# Fitting a nanobody to a GNAT acetyltransferase

The surface this nanobody covers is a run of strands and neighboring loops on a GNAT family acetyltransferase from Enterococcus cecorum. It mixes charged and polar side chains with hydrophobic ones.

Target sequence: MTVTEEELLAQGYRKYTGEKVDIYYNRNICEHVSNCVRGNPQVFEVGRKPWILSDNGEAQEVMRVVNTCTTGALKYVYKGENEMEFRLEENRFALLDGDKEIGEMTWSLGDSQIMIIDHTFVDPGYRGQGLAEQLVAHGVAFAREHHYQVIPLCPFAKKEFSQKSEYQDVLRK

Starting nanobody: QVQLVESGGGLVQAGGSLRLSCAASGFTDGIRSTYWYRQAPGKEREWVAAIRYEDGRKEYADSVKGRFTISRDNAKNTVYLQMNSLKPEDTAVYYCYVFDGTEYWGQGTQVTVSA

In silico complex, binder last:
Amino acid sequence: MTVTEEELLAQGYRKYTGEKVDIYYNRNICEHVSNCVRGNPQVFEVGRKPWILSDNGEAQEVMRVVNTCTTGALKYVYKGENEMEFRLEENRFALLDGDKEIGEMTWSLGDSQIMIIDHTFVDPGYRGQGLAEQLVAHGVAFAREHHYQVIPLCPFAKKEFSQKSEYQDVLRK
Amino acid sequence: QVQLVESGGGLVQAGGSLRLSCAASGFTDGIRSTYWYRQAPGKEREWVAAIRYEDGRKEYADSVKGRFTISRDNAKNTVYLQMNSLKPEDTAVYYCYVFDGTEYWGQGTQVTVSA
Repeated sequence: MTVTEEELLAQGYRKYTGEKVDIYYNRNICEHVSNCVRGNPQVFEVGRKPWILSDNGEAQEVMRVVNTCTTGALKYVYKGENEMEFRLEENRFALLDGDKEIGEMTWSLGDSQIMIIDHTFVDPGYRGQGLAEQLVAHGVAFAREHHYQVIPLCPFAKKEFSQKSEYQDVLRK
Repeated sequence: QVQLVESGGGLVQAGGSLRLSCAASGFTDGIRSTYWYRQAPGKEREWVAAIRYEDGRKEYADSVKGRFTISRDNAKNTVYLQMNSLKPEDTAVYYCYVFDGTEYWGQGTQVTVSA
């Protein structure tokens, strides 16, 4: 269970925003922050304004250093899963969480300008986040760019095309 | 080694029928879909039919809908295209196609429909 931003702000923590990790600092609790400065002086630098720059360190290392704070004056919220990559490959979009492939959408093309979406998959542990919808959205954008007409053979893609009027410009009748 | 082999092409009069086969071998992971394409002389290759293995969903090009039927024999790893009510405009080389991270095309089988 992660502590919410709202709870931390209510307790007097100040937020230092990062791309993957937000760091929260409470001056009223902290007597000494030497563990974090020693742990990563590029992220935690006394005298710099702001003195905490989360993006100066790797997300996992930043979190490890914050966890060495025994007083609880430093907390973090990890948000790296918001940085999914949709990588275009030959006849495929791969969905990546960092270096881990967690999903894909595949299609077939012919000389008839038809794009047949035949498979959409997202790892069950990542479902409920709209990622499969985003895979289809990337497929639609690809079809628009290349002037393909789409046949959604995959049931998920068929459902998306049935529900979204904005996809009708590329739907093969 | 991976192979797709079409068979069943030939010469037939208009209104007749043919059944094409696509036999797949050498694939280590499951094929998810098989497609039929055709190419007439001087024309671009065009999609004809598709079958999705997981749920048996089938789709057809408008020009063949109602006349052609795609089906699969899971035990033989073979996909069929039953072509009925053939017309001269169906004359083409017919190819089966599979994608599993790499594109695989068969060698093609000639279908000729005479008036």

Every structure and effect on binding here is a presumably reasonable guess by a structure prediction model, and none has been measured. Numbering is sequential along each chain, with no antibody scheme. Each trial mutates the parent sequence, meaning the best binder so far.

## D55I

The binder's Asp55, in CDR2, only grazes target Pro155. What does a hydrophobic isoleucine do here?

Prediction: Computed binding is about unchanged, and the parent stays. The nanobody shifts, bringing Ile55 against target Glu90 and Asn91, with no net benefit.

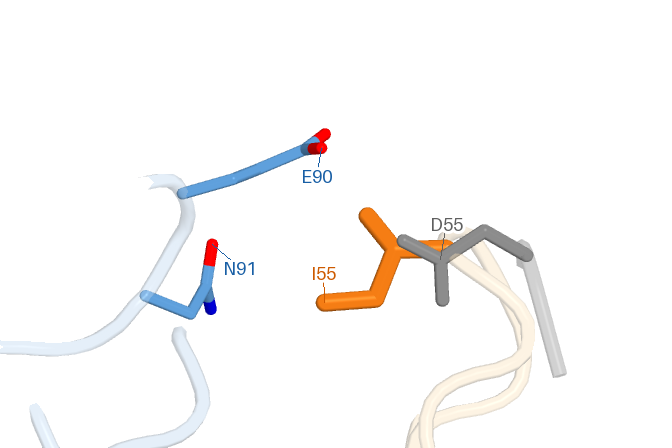
D55I near target Glu90 and Asn91, with the old binder laid onto the new pose, the old side chain gray, the new one orange and target residues blue. Here and below, any dashes link polar atoms that lie close in one sampled model; the description keeps to bonds found in a majority of the models.

## R57Y

Arg57 in CDR2 hydrogen-bonds to the target's Leu153 backbone and lies against Pro155 and the like-charged Lys158. How does a neutral tyrosine compare?

Prediction: Computed binding goes down, and no reliable pose emerges. The rigid ring may fit poorly where arginine can bend.

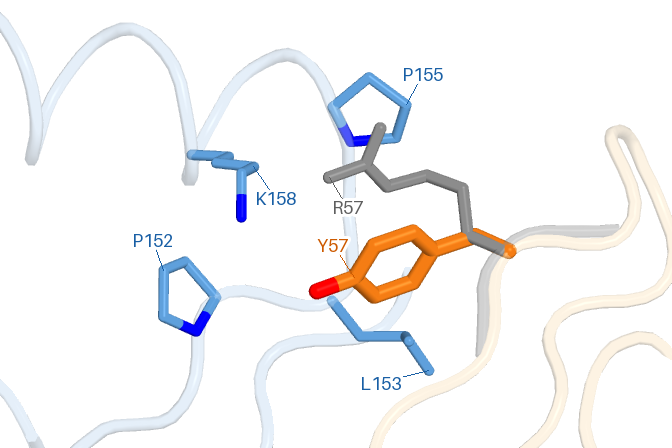
R57Y on the parent's pose, beside target Leu153, Pro155 and Lys158.

## S33G

Ser33 in CDR1 rests against target Asp118. What happens without its side chain?

Prediction: The modelled interface deteriorates, leaving the placement uncertain. Glycine probably sacrifices packing and loosens the loop.

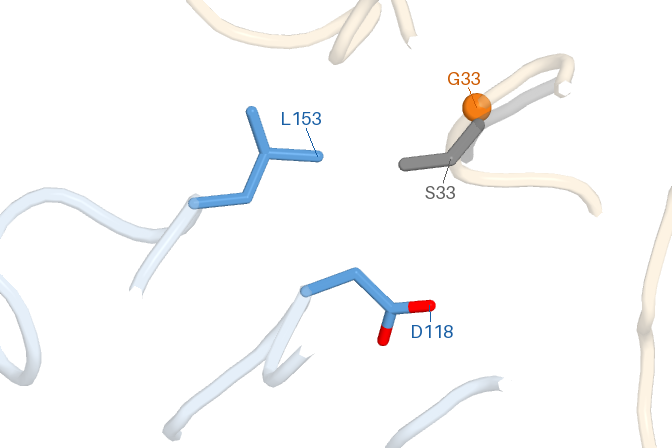
S33G with target Asp118 and Leu153.

## S33V

What if the same serine, against target Asp118, becomes a branched valine?

Prediction: Computed binding goes up, and S33V joins the parent sequence. Val33 keeps the Asp118 contact, while binder Phe99 gains one with target Thr106. Together with the glycine result, this suggests that modest bulk helps fill or steady the spot.

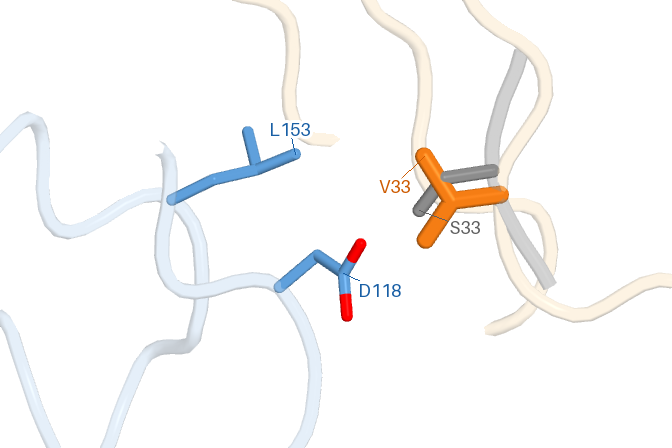
S33V with target Asp118 and Leu153.

## Y97L

The binder's Tyr97, at the base of CDR3, hydrogen-bonds to target Asn91. Can leucine stand in?

Prediction: The modelled interface deteriorates. Leu97 only brushes target Ser108, and binder Tyr37 loses its hydrogen bond to that serine. New contacts elsewhere apparently cannot offset losses like these.

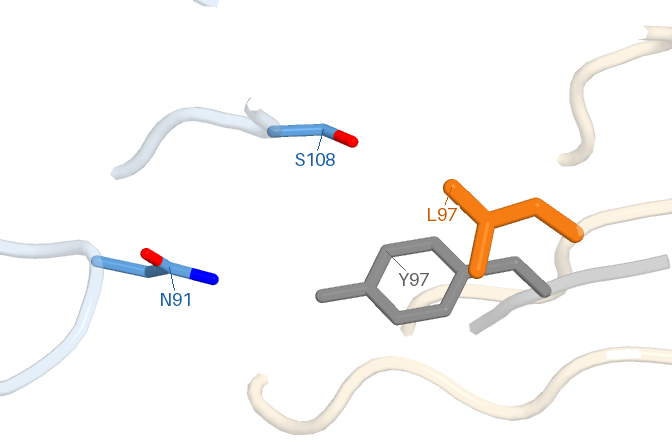
Y97L with target Asn91 and Ser108.

## R52H

Arg52 in CDR2 hydrogen-bonds to the target's Asp118 backbone and leans on Leu153 and Pro155. How does histidine fare?

Prediction: Computed binding goes down sharply, with no dependable pose. A short, polar ring may be a poor cover for this hydrophobic patch.

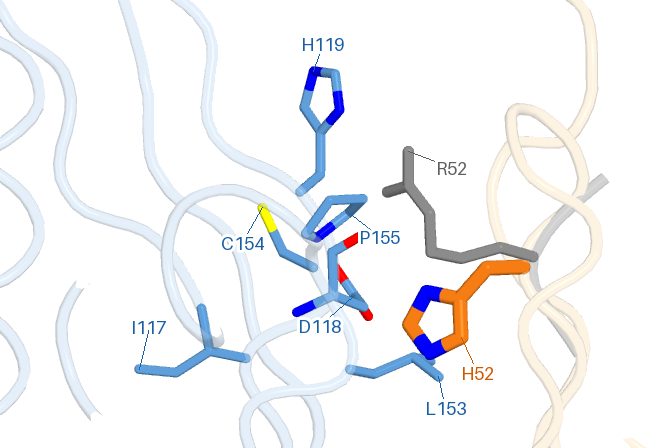
R52H on the parent's pose, near target Asp118, Leu153 and Pro155.

## Y35R, D55T, Y97K and F99M

Binder Tyr35 sits on target Ser108, Ile116 and Asp118, hydrogen-bonding to the aspartate. Asp55 skims target Pro155, Tyr97 bonds to Asn91, and Phe99 meets Asn91 and Thr106. What follows from replacing all four?

Prediction: The modelled interface deteriorates badly and cannot be placed with confidence. Losing three aromatic rings is a plausible cause, though no single mutation can be blamed.

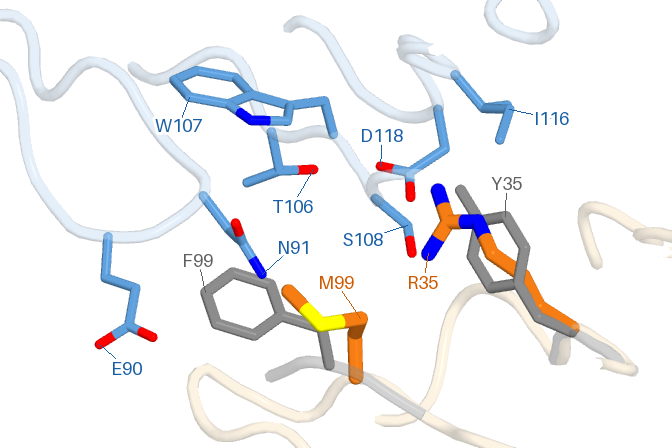
Y35R and F99M on the parent's pose, near target Asn91, Thr106, Ile116 and Asp118.

## Y97G

Glycine removes the whole side chain of binder Tyr97, the partner of target Asn91. What is the effect?

Prediction: Down goes computed binding. Gly97 makes no lasting target contact. As with leucine, the missing ring and hydroxyl probably matter.

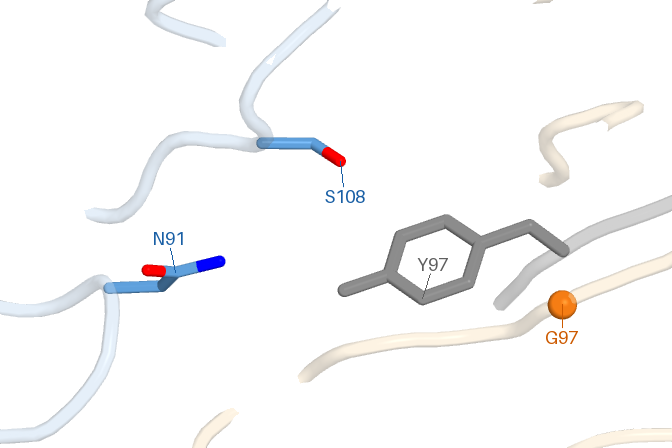
Y97G with target Asn91 and Ser108.

## E103K

Glu103 in CDR3 hydrogen-bonds to target Asn91 and sits near Glu90, another negative charge. What does reversing the binder's charge do?

Prediction: The modelled interface improves greatly, and E103K is carried forward. Lys103 forms a salt bridge with Glu90 and still bonds to Asn91. Turning repulsion into attraction likely explains the gain, which comes despite binder Tyr37 losing its bond to target Ser108.

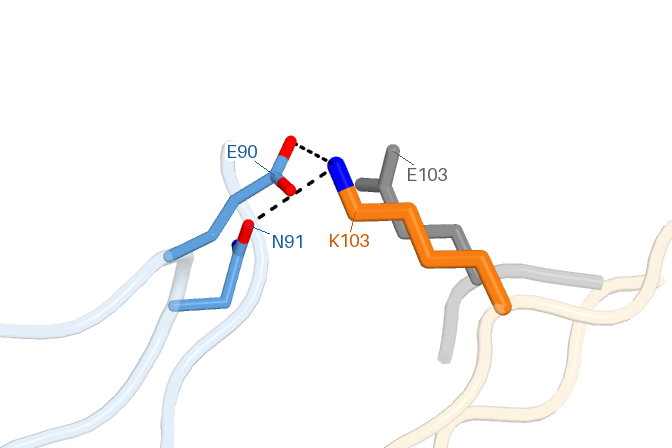
E103K with target Glu90 and Asn91.

## Y35P, K58R, Y97S and F99I

Binder Tyr35 covers target Ser108, Ile116 and Asp118, while Phe99 contacts Asn91 and Thr106. Lys58 barely reaches target Leu153, and Tyr97 now only grazes Ser108. How does this set of replacements perform?

Prediction: Computed binding goes down steeply. The pose shifts, Ile99 lands on target Asp118 and Cys154, and Pro35 just brushes Leu153. Arg58 and Ser97 make no steady contact. The lost rings may have held the original alignment.

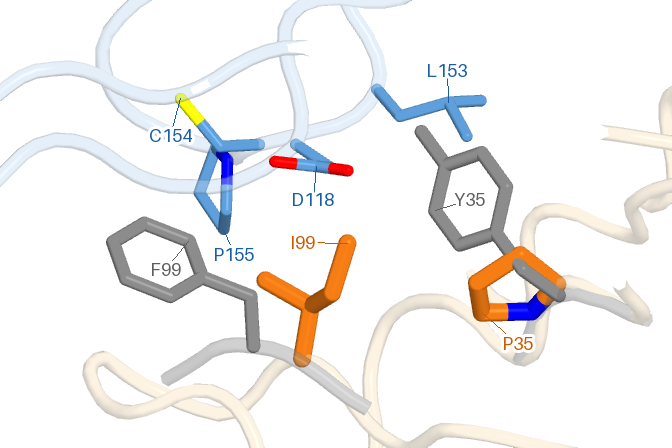
F99I and Y35P near target Asp118, Leu153 and Cys154, with the old binder laid onto the new pose.

## R52L

Binder Arg52 bonds to the target's Asp118 backbone and lies along Leu153, Cys154 and Pro155. What about leucine here?

Prediction: The modelled interface holds about level, and the parent keeps arginine. Leu52 lacks the hydrogen bond but still packs against Leu153 and Pro155. Set beside histidine, this suggests that aliphatic packing matters more than charge.

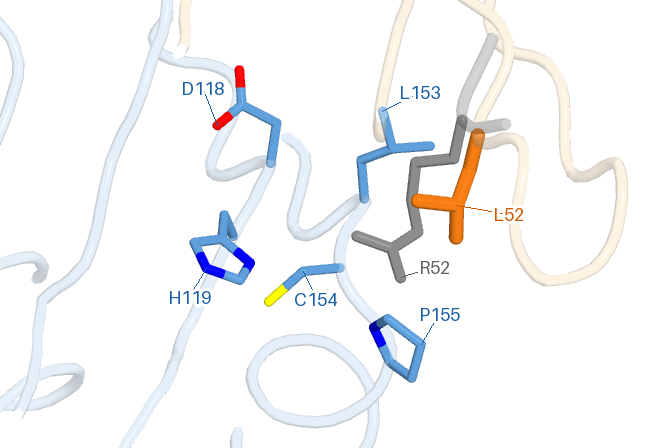
R52L with target Asp118, Leu153, Cys154 and Pro155.

## D29E, V33S, K58T and K103E

Binder Asp29 has no steady partner, and Lys58 skims target Leu153. Val33 touches target Asp118, and Lys103 pairs with Glu90 and Asn91. What comes of changing them together?

Prediction: A large drop in computed binding follows, and the pose becomes unreliable. Undoing both earlier gains probably accounts for much of it.

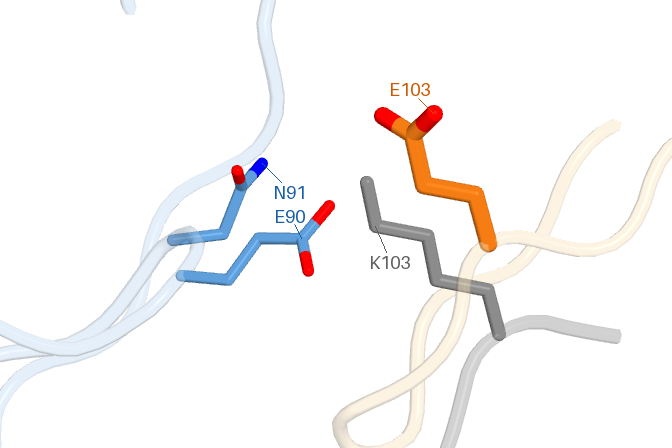
K103E with target Glu90 and Asn91.

## A50G

Ala50 in CDR2 makes only glancing contact with target Leu153. What does removing its methyl group do?

Prediction: The modelled interface deteriorates severely, with no trustworthy pose. So light a contact does not explain this, but glycine may destabilize the binder locally.

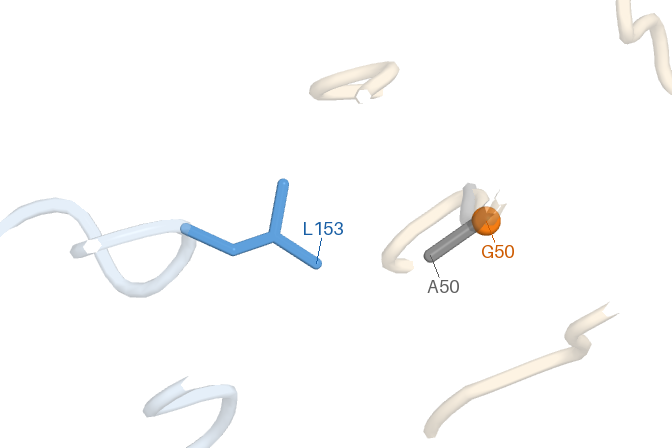
A50G on the parent's pose, beside target Leu153.

## V33G, Y35S, R52P and Y97F

Binder Val33, Tyr35 and Arg52 all meet target Asp118, with Tyr35 also on Ile116 and Arg52 on the Leu153 patch. Tyr97 grazes target Ser108. What happens when all four change?

Prediction: Computed binding goes far down, and no clear placement is found. Stripping three side chains from around Asp118 is a likely reason, though their shares are unknown.

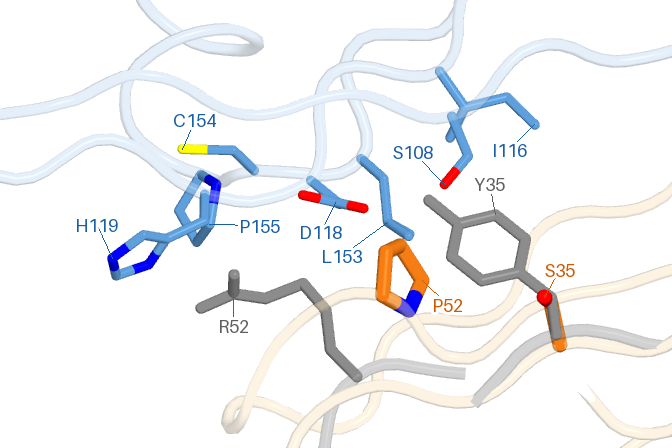
R52P and Y35S on the parent's pose, near target Ile116, Asp118 and Leu153.

## Y35F, R52F, R57Y and K58E

Binder Tyr35 and Arg52 hydrogen-bond to target Asp118, Arg57 rests on Pro155, and Lys58 brushes Leu153. How do three aromatic replacements and a charge reversal work out?

Prediction: The modelled interface deteriorates heavily, and the pose is in doubt. Neither phenylalanine can make those hydrogen bonds, and R57Y was unfavorable alone, so several causes are possible.

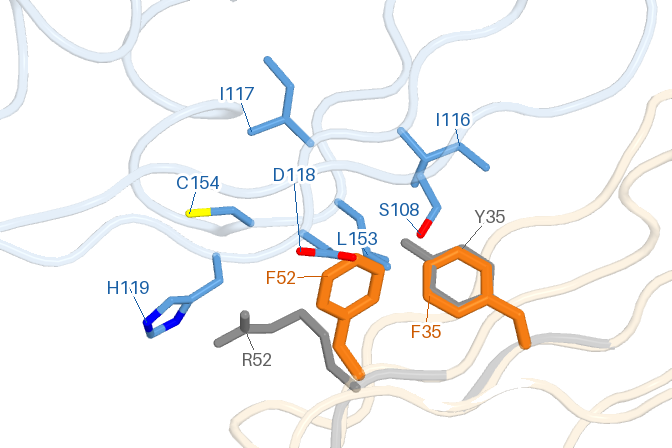
R52F and Y35F on the parent's pose, near target Ile116, Asp118 and Leu153.

## D29E, V33A, R57S and D100Q

Binder Val33 contacts target Asp118, and Arg57 contacts Pro155. Asp29 and Asp100 have no regular partners. What does this combination change?

Prediction: Computed binding hardly moves, so the parent stands. Ala33 still touches Asp118, Ser57 meets target Leu153, and Glu29 and Gln100 make no stable contact. Arg57 seems dispensable, although opposing effects could be cancelling.

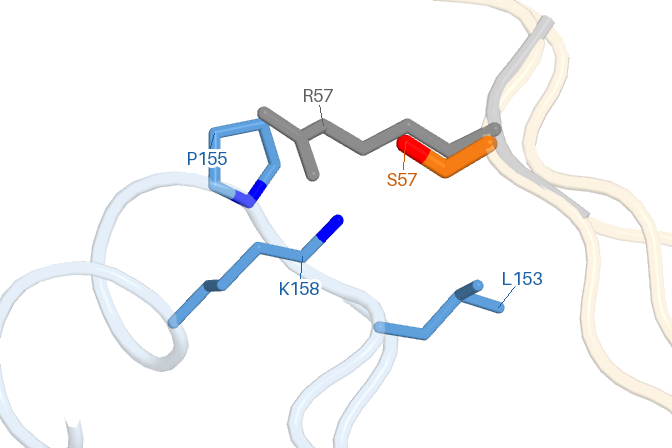
R57S with target Leu153, Pro155 and Lys158.

## R57V, K58S, F99Y and D100Q

Binder Arg57 lies on target Pro155, Lys58 skims Leu153, and Phe99 sits against Asn91 and Thr106. Asp100 has no steady contact. Where do these four mutations lead?

Prediction: The modelled interface improves, and all four are kept. Tyr99 preserves its predecessor's contacts, Val57 grazes Leu153, and Ser58 and Gln100 have no lasting partners. Binder Val33 gains contact with Leu153, and Arg52 moves its hydrogen bond to that residue's backbone. Less positive charge near target Lys158 may help, but no mutation can be credited alone.

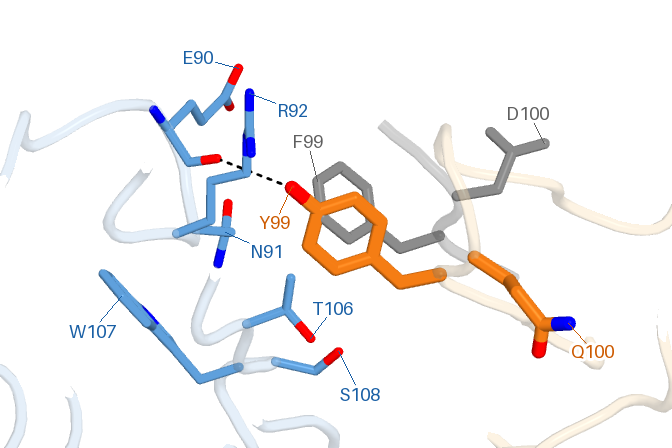
F99Y and D100Q near target Glu90, Asn91 and Thr106.

## What this target wants

The best design carries S33V, R57V, K58S, F99Y, D100Q and E103K. Its predicted binding is far better than the starting nanobody's, and its interface is modelled with confidence.

Final nanobody: QVQLVESGGGLVQAGGSLRLSCAASGFTDGIRVTYWYRQAPGKEREWVAAIRYEDGVSEYADSVKGRFTISRDNAKNTVYLQMNSLKPEDTAVYYCYVYQGTKYWGQGTQVTVSA

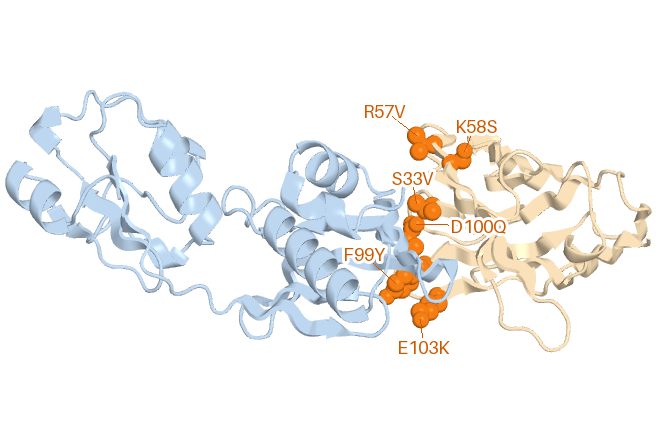
The final complex, with the target pale blue, the binder pale orange and the side chains that differ from the start as orange spheres.

The predictions most clearly favor lysine at binder position 103, facing target Glu90 and Asn91. They also favor valine at 33, against target Asp118 and Leu153, and arginine or leucine at 52, by target Pro155. Small residues at 57 and an aromatic ring at 99 appear compatible, though that evidence comes from combined mutations.

Binder Tyr35 spans target Ser108, Ile116 and Asp118, and every combination replacing it lowers computed binding. The framework contributes contacts that no mutation tests: Tyr37 bonds to the target's Leu109 backbone, Trp47 covers Gly110, Ile116 and Ile151, and Glu59 and Asp62 form salt bridges with Arg172.

The predictions argue against glycine at binder positions 33 and 50, histidine at 52, tyrosine at 57, leucine or glycine in place of Tyr97, and a negative charge facing target Glu90.